Biochemist: The target is bacterial ribosomal silencing factor RsfS: MDSKEKALKTAEFLHDKKAQDIKILELKELTIITDYFVICSAESTTQVKALAEYLQETMQQEGYKLYGIEGFSHAHWVLMDYGDVIVHIFLEETRRYYDLERLWLDAPRIQIEKITSDKSRAVYR

The starting antibody Fv, numbered sequentially along each chain (H: heavy, L: light), is: VH: EVQLVESGGGLVQPGGSLRLSCAASGFDIDRYFIHWVRQAPGKGLEWVAYIRLSIGTTDYADSVKGRFTISADTSKNTAYLQMNSLRAEDTAVYYCSRYRIILFGTLIGDYWGQGTLVTVSS VL: DIQMTQSPSSLSASVGDRVTITCRASQAIRFLLAWYQQKPGKAPKLLIYAASSLQSGVPSRFSGSGSGTDFTLTISSLQPEDFATYYCQSTAKRITFGQGTKVEIK

Here is the predicted structure of the unmutated complex.
């Protein structure tokens, strides 16, 4: 399994469920923890939970194993561990407070491009 | 309760082999990193190896590459360190530790065993 | 490999003293540094992760700072139970411990 393809797939599912400000950080050369972070925002704790539940369902259907989930009940910051991809679902204000992207400022970002709405498919470069 | 129990240490001659066990309880080893860290008498901590079962990755310190092999048996919830071609400088207390990914994407050793002594005498 | 160099290698201090221990990485490791405490005959105990975040259950007199290559562990008012050896650990691409700093009672 290509970890980049897995990261792009998680971003597509989160986008389909209306996650905001989706970013993909490449960590493969920076840490042993994972190859990619996929980071997104939601406007409410209800939306954070809905994103996490939707991602878990769609990833399971694609055959990806969830190894751990942290923070789901409080839902200000949910971490979903897919091994070589770690997904961070933030309440918007919590994302700004912790500023995880600044801590990883030198990690390459994968550019997310969207094509027409008829092909809800992102091209990442 | 999270526990890690090392076993299998003992006295061995140089060039010999030994297998250490790290029996885990209170958590599934396939959700974490299992690390081996050793400490020679009167010396500091030295990382030896890790295994991450979730994605099938391992790595080793340069001092043990080619001689030591880390493995695990999920049905027994146990990690192993196979030590071959042992040398006097491998004499140490060997700890196993559970490492987990935490917020900010850092890795911490949050539970440790009590250690098992390996003595390699010439 | 990344080399982690601690300073000093040992120190003597009295109860109530402020103690500062430094750790330098041979390459930049951002904030990917942890501090551990080890008492004789015991396994290490995590104190600080992500350079400055205090582990649950660790007294607030412990603090960490730094990023990149230079890191500091501070004990603001040394207590009798703080006499131990302290290790920094890189958790970047390579996992490496510092050589340790022994804190002894004066």
């Amino acid at each position: 399994m290509d970890s980049k393809e897995k990261a792009l797939k998680t971003a597509e599912f989160l986008h389909d469920k209306k996650a905001q400000d989706i970013k993909i950080l490449e960590l493969k050369e920076l840490t042993i923890i994972t190859d990619y972070f996929v980071i997104c925002s939601a406007e409410s704790t209800t939306q954070v939970k809905a994103l996490a539940e939707y991602l878990q369902e769609t990833m399971q259907q694609e055959g990806y194993k969830l190894y751990g989930i942290e923070g789901f009940s409080h839902a200000h910051w949910v971490l979903m561990d897919y091994g070589d991809v770690i997904v961070h679902i933030f309440l918007e204000e919590t994302r700004r407070y912790y500023d995880l992207e600044r801590l990883w400022l030198d990690a390459p970002r994968i550019q997310i491009e969207k094509i027409t709405s008829d092909k809800s498919r992102a091209v990442y470069r | 309760e999270v526990q890690l129990v090392e076993s299998g240490g003992g006295l061995v001659q140089p060039g010999g082999s030994l297998r250490l066990s790290c029996a885990a309880s209170g958590f599934d080893i396939d959700r974490y990193f299992i690390h081996w860290v050793r400490q020679a008498p009167g010396k500091g901590l030295e990382w030896v190896a890790y295994i991450r079962l979730s994605i099938g990755t391992t790595d080793y310190a340069d001092s043990v590459k080619g001689r030591f092999t880390i493995s695990a048996d999920t049905s027994k919830n146990t990690a192993y360190l196979q030590m071959n071609s042992l040398r006097a400088e491998d004499t140490a207390v060997y700890y196993c530790s559970r490492y987990r990914i935490i917020l900010f994407g850092t890795l911490i050793g949050d539970y440790w065993g009590q250690g098992t002594l390996v003595t390699v005498s010439s | 490999d990344i080399q982690m160099t601690q300073s000093p290698s040992s120190l003597s201090a009295s109860v109530g003293d402020r103690v500062t221990i430094t750790c330098r990485a041979s390459q930049a490791i951002r904030f990917l540094l942890a501090w551990y405490q080890q008492k004789p005959g015991k396994a290490p105990k995590l104190l600080i992760y992500a350079a400055s975040s205090l582990q649950s259950g660790v007294p607030s007199r412990f603090s960490g700072s730094g990023s990149g290559t230079d890191f500091t562990l501070t004990i603001s008012s040394l207590q009798p139970e703080d006499f131990a050896t302290y290790y920094c650990q890189s958790t970047a691409k390579r996992i490496t411990f510092g050589q340790g700093t022994k804190v002894e009672i004066k």

Structural biologist: All structures, and all judgments of whether binding rises, falls or holds, are computed rather than measured.

Biochemist: The first candidate has R to H at position H:31 and S to A at H:54. The arginine grazes target Y67, while the serine packs and hydrogen-bonds there. True or false: it outperforms the start.

Structural biologist: True, as predicted, so it becomes the parent sequence. H:H31 packs against Y67 and bonds to its backbone, a plausible gain. H:A54 keeps serine's backbone bond, which needs no hydroxyl.

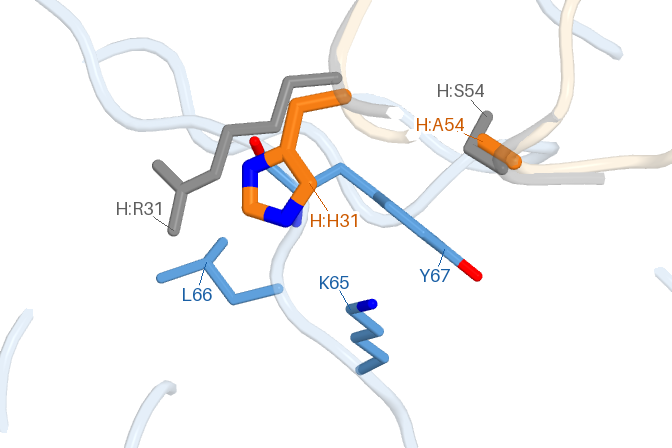
Substitutions at H:31 and H:54 beside Y67, with old side chains gray, new ones orange and target residues blue. Dashes in these pictures mark polar contacts in a single prediction; the text goes by what most predictions agree on, which may be fewer bonds.

Biochemist: R to H at H:52, L to E at H:103: good idea or bad? The arginine binds D81 and the I33 backbone; the leucine touches E70 and W77.

Structural biologist: Bad; predicted binding drops. H:H52 only skims I33 and G83, and H:E103 finds no stable partner. Losing the D81 salt bridge may contribute.

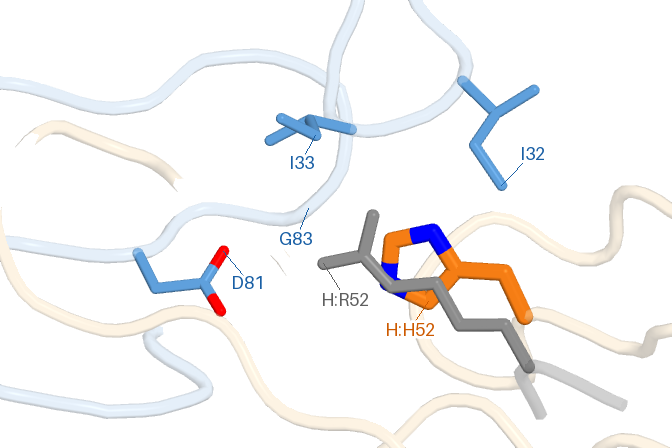
R to H at H:52, near I33, D81 and G83.

Biochemist: What's the likely effect of D to A at H:30 and A to L at H:54? They currently contact K65 and Y67, respectively.

Structural biologist: A predicted loss. The K65 salt bridge disappears, as do both backbone bonds to Y67. Leucine still packs there, but its bulk may displace H:H31.

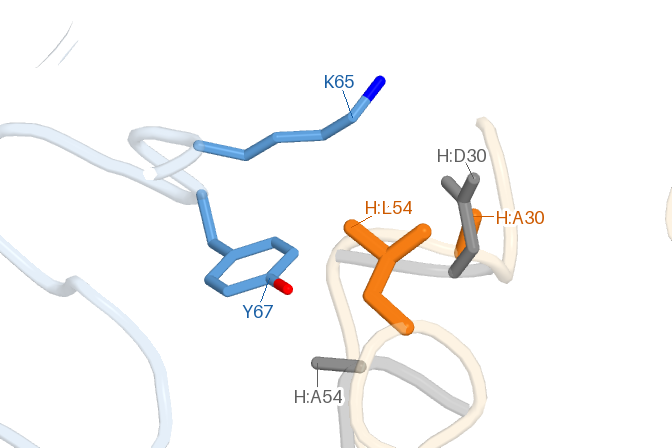
Substitutions at H:30 and H:54, near K65 and Y67.

Biochemist: True or false: H to N at H:31 with R to T at H:52 beats the parent sequence. The old residues hold Y67, and I33 and D81, respectively.

Structural biologist: False; it is predicted to underperform badly. H:N31 bonds to K65 and still touches Y67, but H:T52 seems too short to reach D81 and lacks the charge.

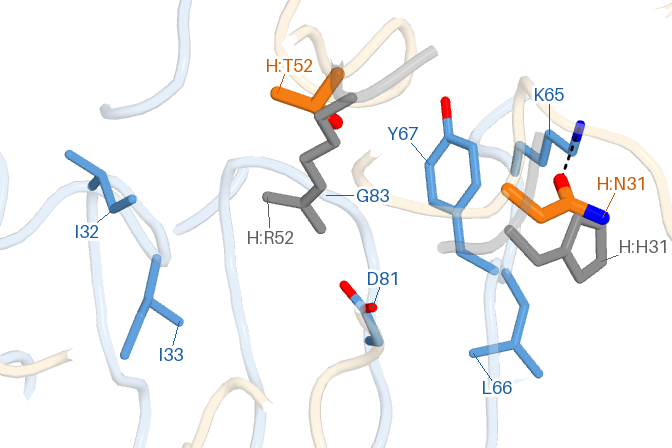
Substitutions at H:31 and H:52, with I33, K65, Y67 and D81.

Biochemist: Good or bad: G to R at H:105, T to L at H:106, and L to M at L:32? Glycine lies near I33, F37, L79 and H88, threonine brushes I33, and leucine meets W104.

Structural biologist: Bad; modelled affinity falls sharply. H:L106 and L:M32 keep their predecessors' contacts, while H:R105 makes no lasting ones. A long, charged side chain may not suit that largely nonpolar patch.

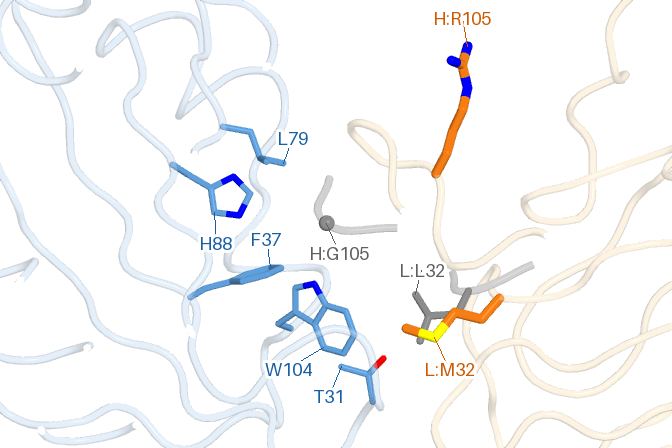
Substitutions at H:105 and L:32, with F37, L79, H88 and W104.

Biochemist: What about G to R at H:105 with L to K at L:32, from those same surroundings?

Structural biologist: Likely a large loss. The prediction yields no reliable binding arrangement, so I can't describe new contacts. Both substitutions bring charge toward nonpolar surfaces, which may be costly.

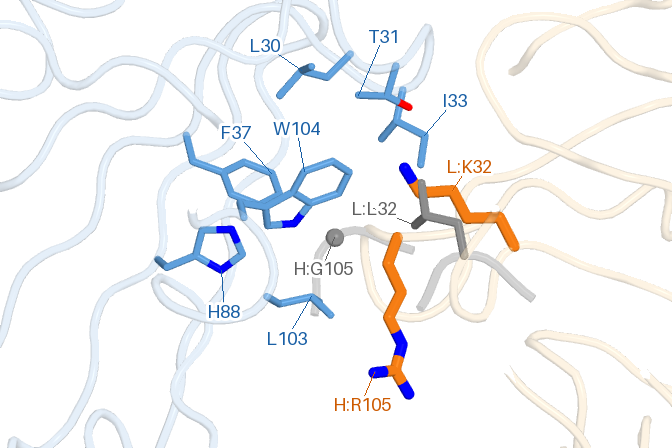
Substitutions at H:105 and L:32, with I33, F37, H88 and W104.

Biochemist: True or false: F to I at H:33 with K to N at L:93 improves binding. Phenylalanine grazes I32 and I33; lysine rests against E29.

Structural biologist: False; they tie in the prediction. H:I33 loses touch, L:N93 brushes L30 and T31, and L:L32 stops packing on W104. These contacts seem dispensable here.

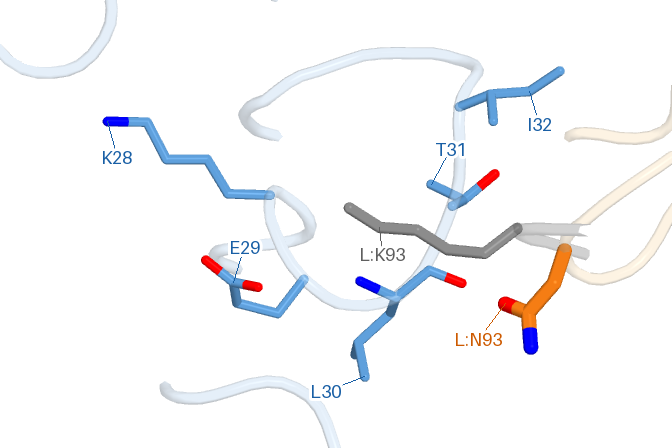
K to N at L:93, beside target residues K28 to I32.

Biochemist: I to R at H:55, F to L at H:104, F to H at L:31: good or bad? The old residues touch G83; W77 and Y98; and L103 and W104, respectively.

Structural biologist: Good; predicted affinity rises, and all three carry forward. H:R55 adds a D35 salt bridge, a bond to the I32 backbone and packing on T34, though H:R52 loses its I33 bond. The other two keep their partners, so H:R55 is the plausible but unproven contributor.

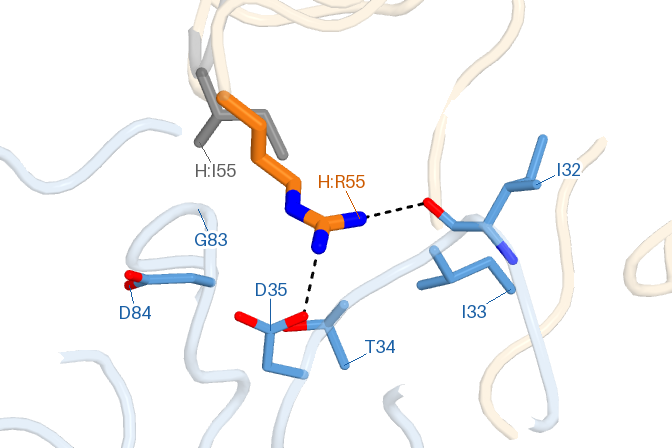
I to R at H:55, near I32, T34, D35 and G83.

Biochemist: What should I expect from I to T at H:102, T to S at H:106 and L to G at H:107? They lightly touch L79; I33; and I32 and I33, respectively.

Structural biologist: A large predicted loss. The light contacts mostly persist and explain little. Glycine might leave the loop too flexible.

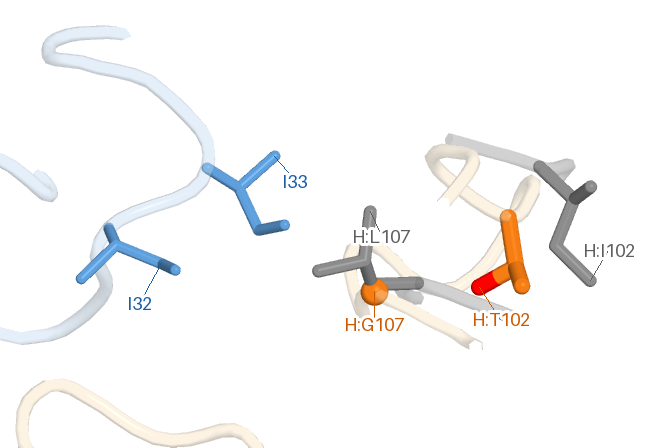
Substitutions at H:102 and H:107, with I32 and I33.

Biochemist: True or false: R to Y at H:55 with R to K at L:30 outperforms the parent sequence. The first arginine engages I32, T34, D35 and G83; the second, L30, W104 and D106.

Structural biologist: False, by a wide predicted margin. L:K30 retains W104 and D106. H:Y55 bonds to K6 and the Y82 and D84 backbones, but these apparently cannot replace arginine's hold on I32 and D35.

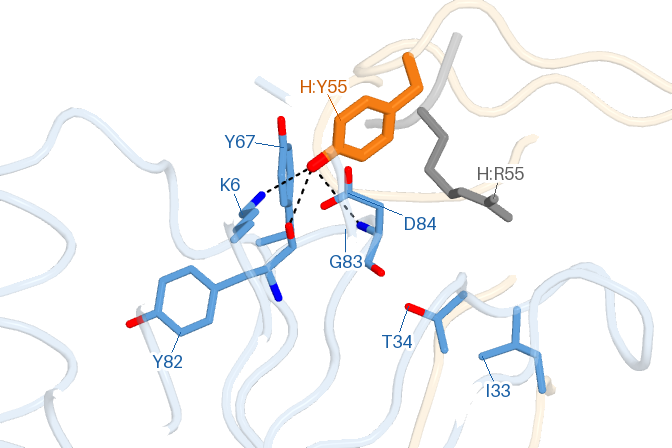
R to Y at H:55, among K6, Y67, Y82, G83 and D84.

Biochemist: Is I to T at H:102 with L to E at H:103 a good idea? Isoleucine skims L79; leucine lies against W77.

Structural biologist: Yes; predicted affinity rises greatly, making this the parent sequence. H:T102 grazes W77 and H88, H:E103 packs on W77 and Y98, and H:H31 moves from Y67 to bond with E70. That rearrangement may explain the gain. Each substitution appeared in an earlier losing candidate, so context evidently matters.

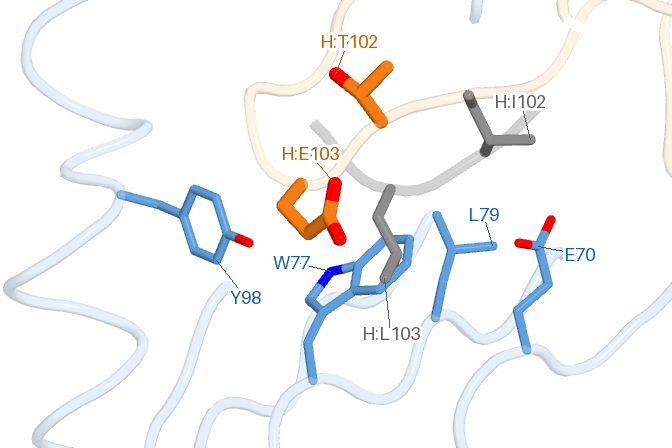
Substitutions at H:102 and H:103, near E70, W77, L79 and Y98.

Biochemist: What's the likely effect of H to K at H:31, Y to G at H:50 and G to R at H:105? Histidine bonds to E70 and D81, tyrosine covers I32, and glycine lies near I33, F37, L100 and W104.

Structural biologist: A steep predicted loss. H:K31 and H:G50 barely reach the target. H:R105 contacts W77 and L79, but the antibody shifts, perhaps to accommodate it, and H:R100 loses its E70 salt bridge.

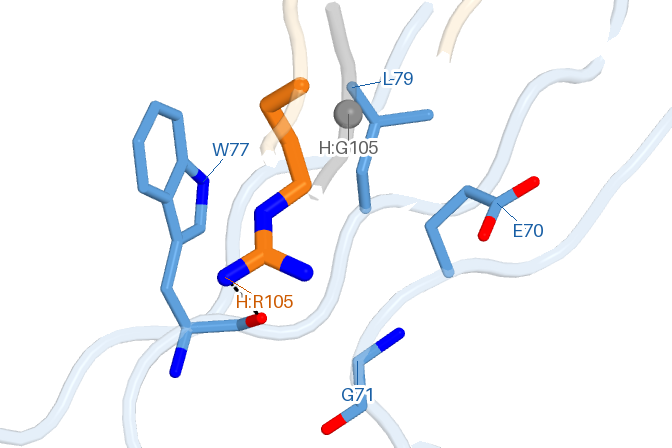
G to R at H:105 near W77 and L79, with the old binder overlaid on the new pose.

Biochemist: True or false: L to V at H:53 with I to M at L:95 binds better. Leucine brushes Y67; isoleucine packs against I32.

Structural biologist: False; a computed tie, so the parent sequence stays. Both contacts fade, as does the H:R100 salt bridge, suggesting none is essential.

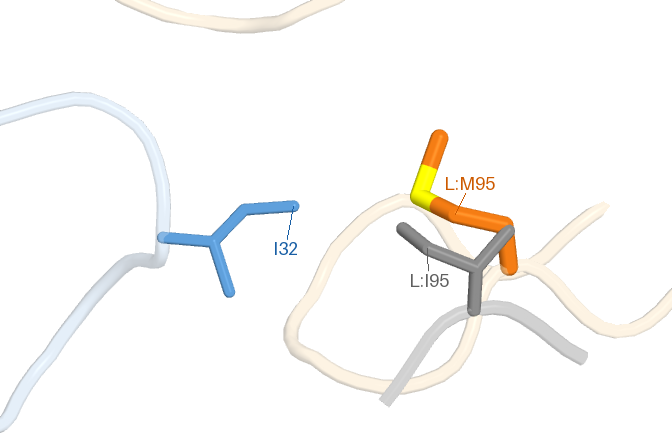
I to M at L:95, beside I32.

Biochemist: Good or bad: F to I at H:33 with R to G at L:30? Phenylalanine now packs on I32 and I33; arginine holds W104 and D106.

Structural biologist: Bad; expected binding drops heavily. Those contacts vanish and the antibody repositions, pulling H:H31 off E70. I suspect the lost D106 salt bridge, since H:I33 was tolerated before, albeit in a different parent sequence.

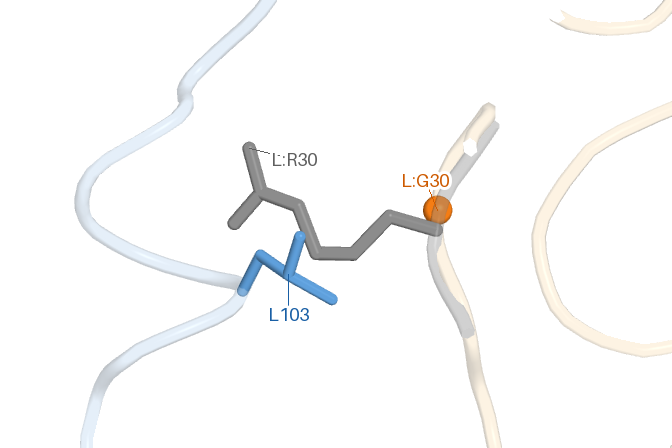
R to G at L:30 near L103, with the old binder overlaid on the new pose.

Biochemist: What's the likely effect of A to V at H:54 and R to K at H:55? Alanine touches Y67; arginine holds I32, T34, D35 and G83.

Structural biologist: A predicted loss. H:V54 packs on Y67 and G83. H:K55 keeps the D35 salt bridge but loses I32 and T34, so charge alone may not suffice.

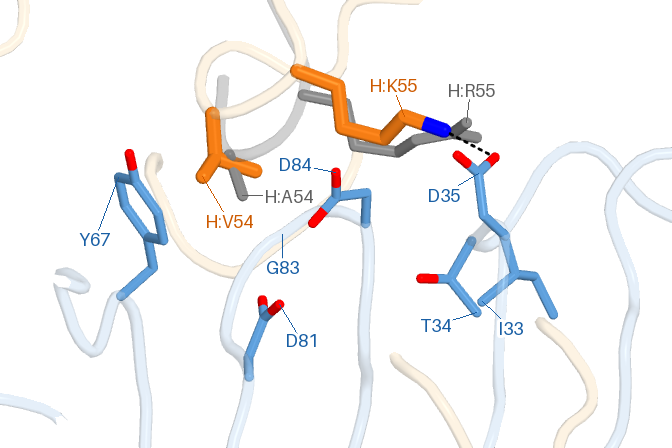
Substitutions at H:54 and H:55, near T34, D35, Y67 and G83.

Biochemist: Which design is best overall?

Structural biologist: The eleventh candidate, predicted to bind far better than the start. It carries H:H31, H:A54, H:R55, H:T102, H:E103, H:L104 and L:H31: VH: EVQLVESGGGLVQPGGSLRLSCAASGFDIDHYFIHWVRQAPGKGLEWVAYIRLARGTTDYADSVKGRFTISADTSKNTAYLQMNSLRAEDTAVYYCSRYRITELGTLIGDYWGQGTLVTVSS VL: DIQMTQSPSSLSASVGDRVTITCRASQAIRHLLAWYQQKPGKAPKLLIYAASSLQSGVPSRFSGSGSGTDFTLTISSLQPEDFATYYCQSTAKRITFGQGTKVEIK

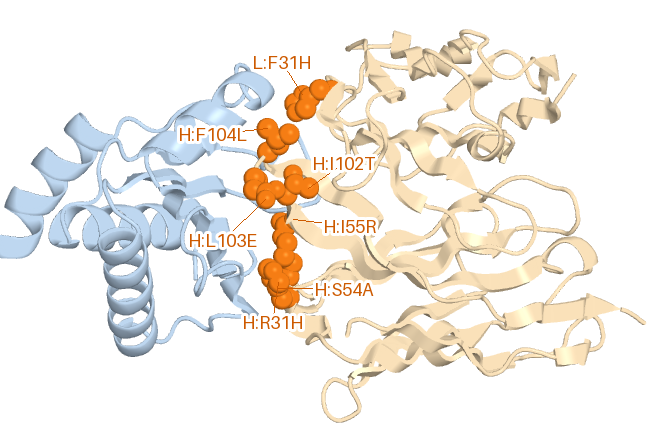
The final complex, target pale blue and binder pale orange, with substituted side chains as orange spheres.

Biochemist: What does RsfS want from a binder?

Structural biologist: The predictions favor partners for its acidic residues: arginine at H:52 for D81, H:55 for D35 and L:30 for D106, and histidine at H:31 for E70 and D81. They favor covering I32 and I33 with H:F33, H:Y50, H:I101 and H:L107, and placing H:E103 beside H:T102 to meet W77 and Y98. H:L104, L:H31 and L:L32 cover the patch around L103 and W104.

Since the substitutions came in groups, individual roles remain inferences. Still, the predictions favor keeping H:54 small and H:105 glycine, and avoiding replacement of those arginines or cutting H:Y50 or H:L107 down to glycine.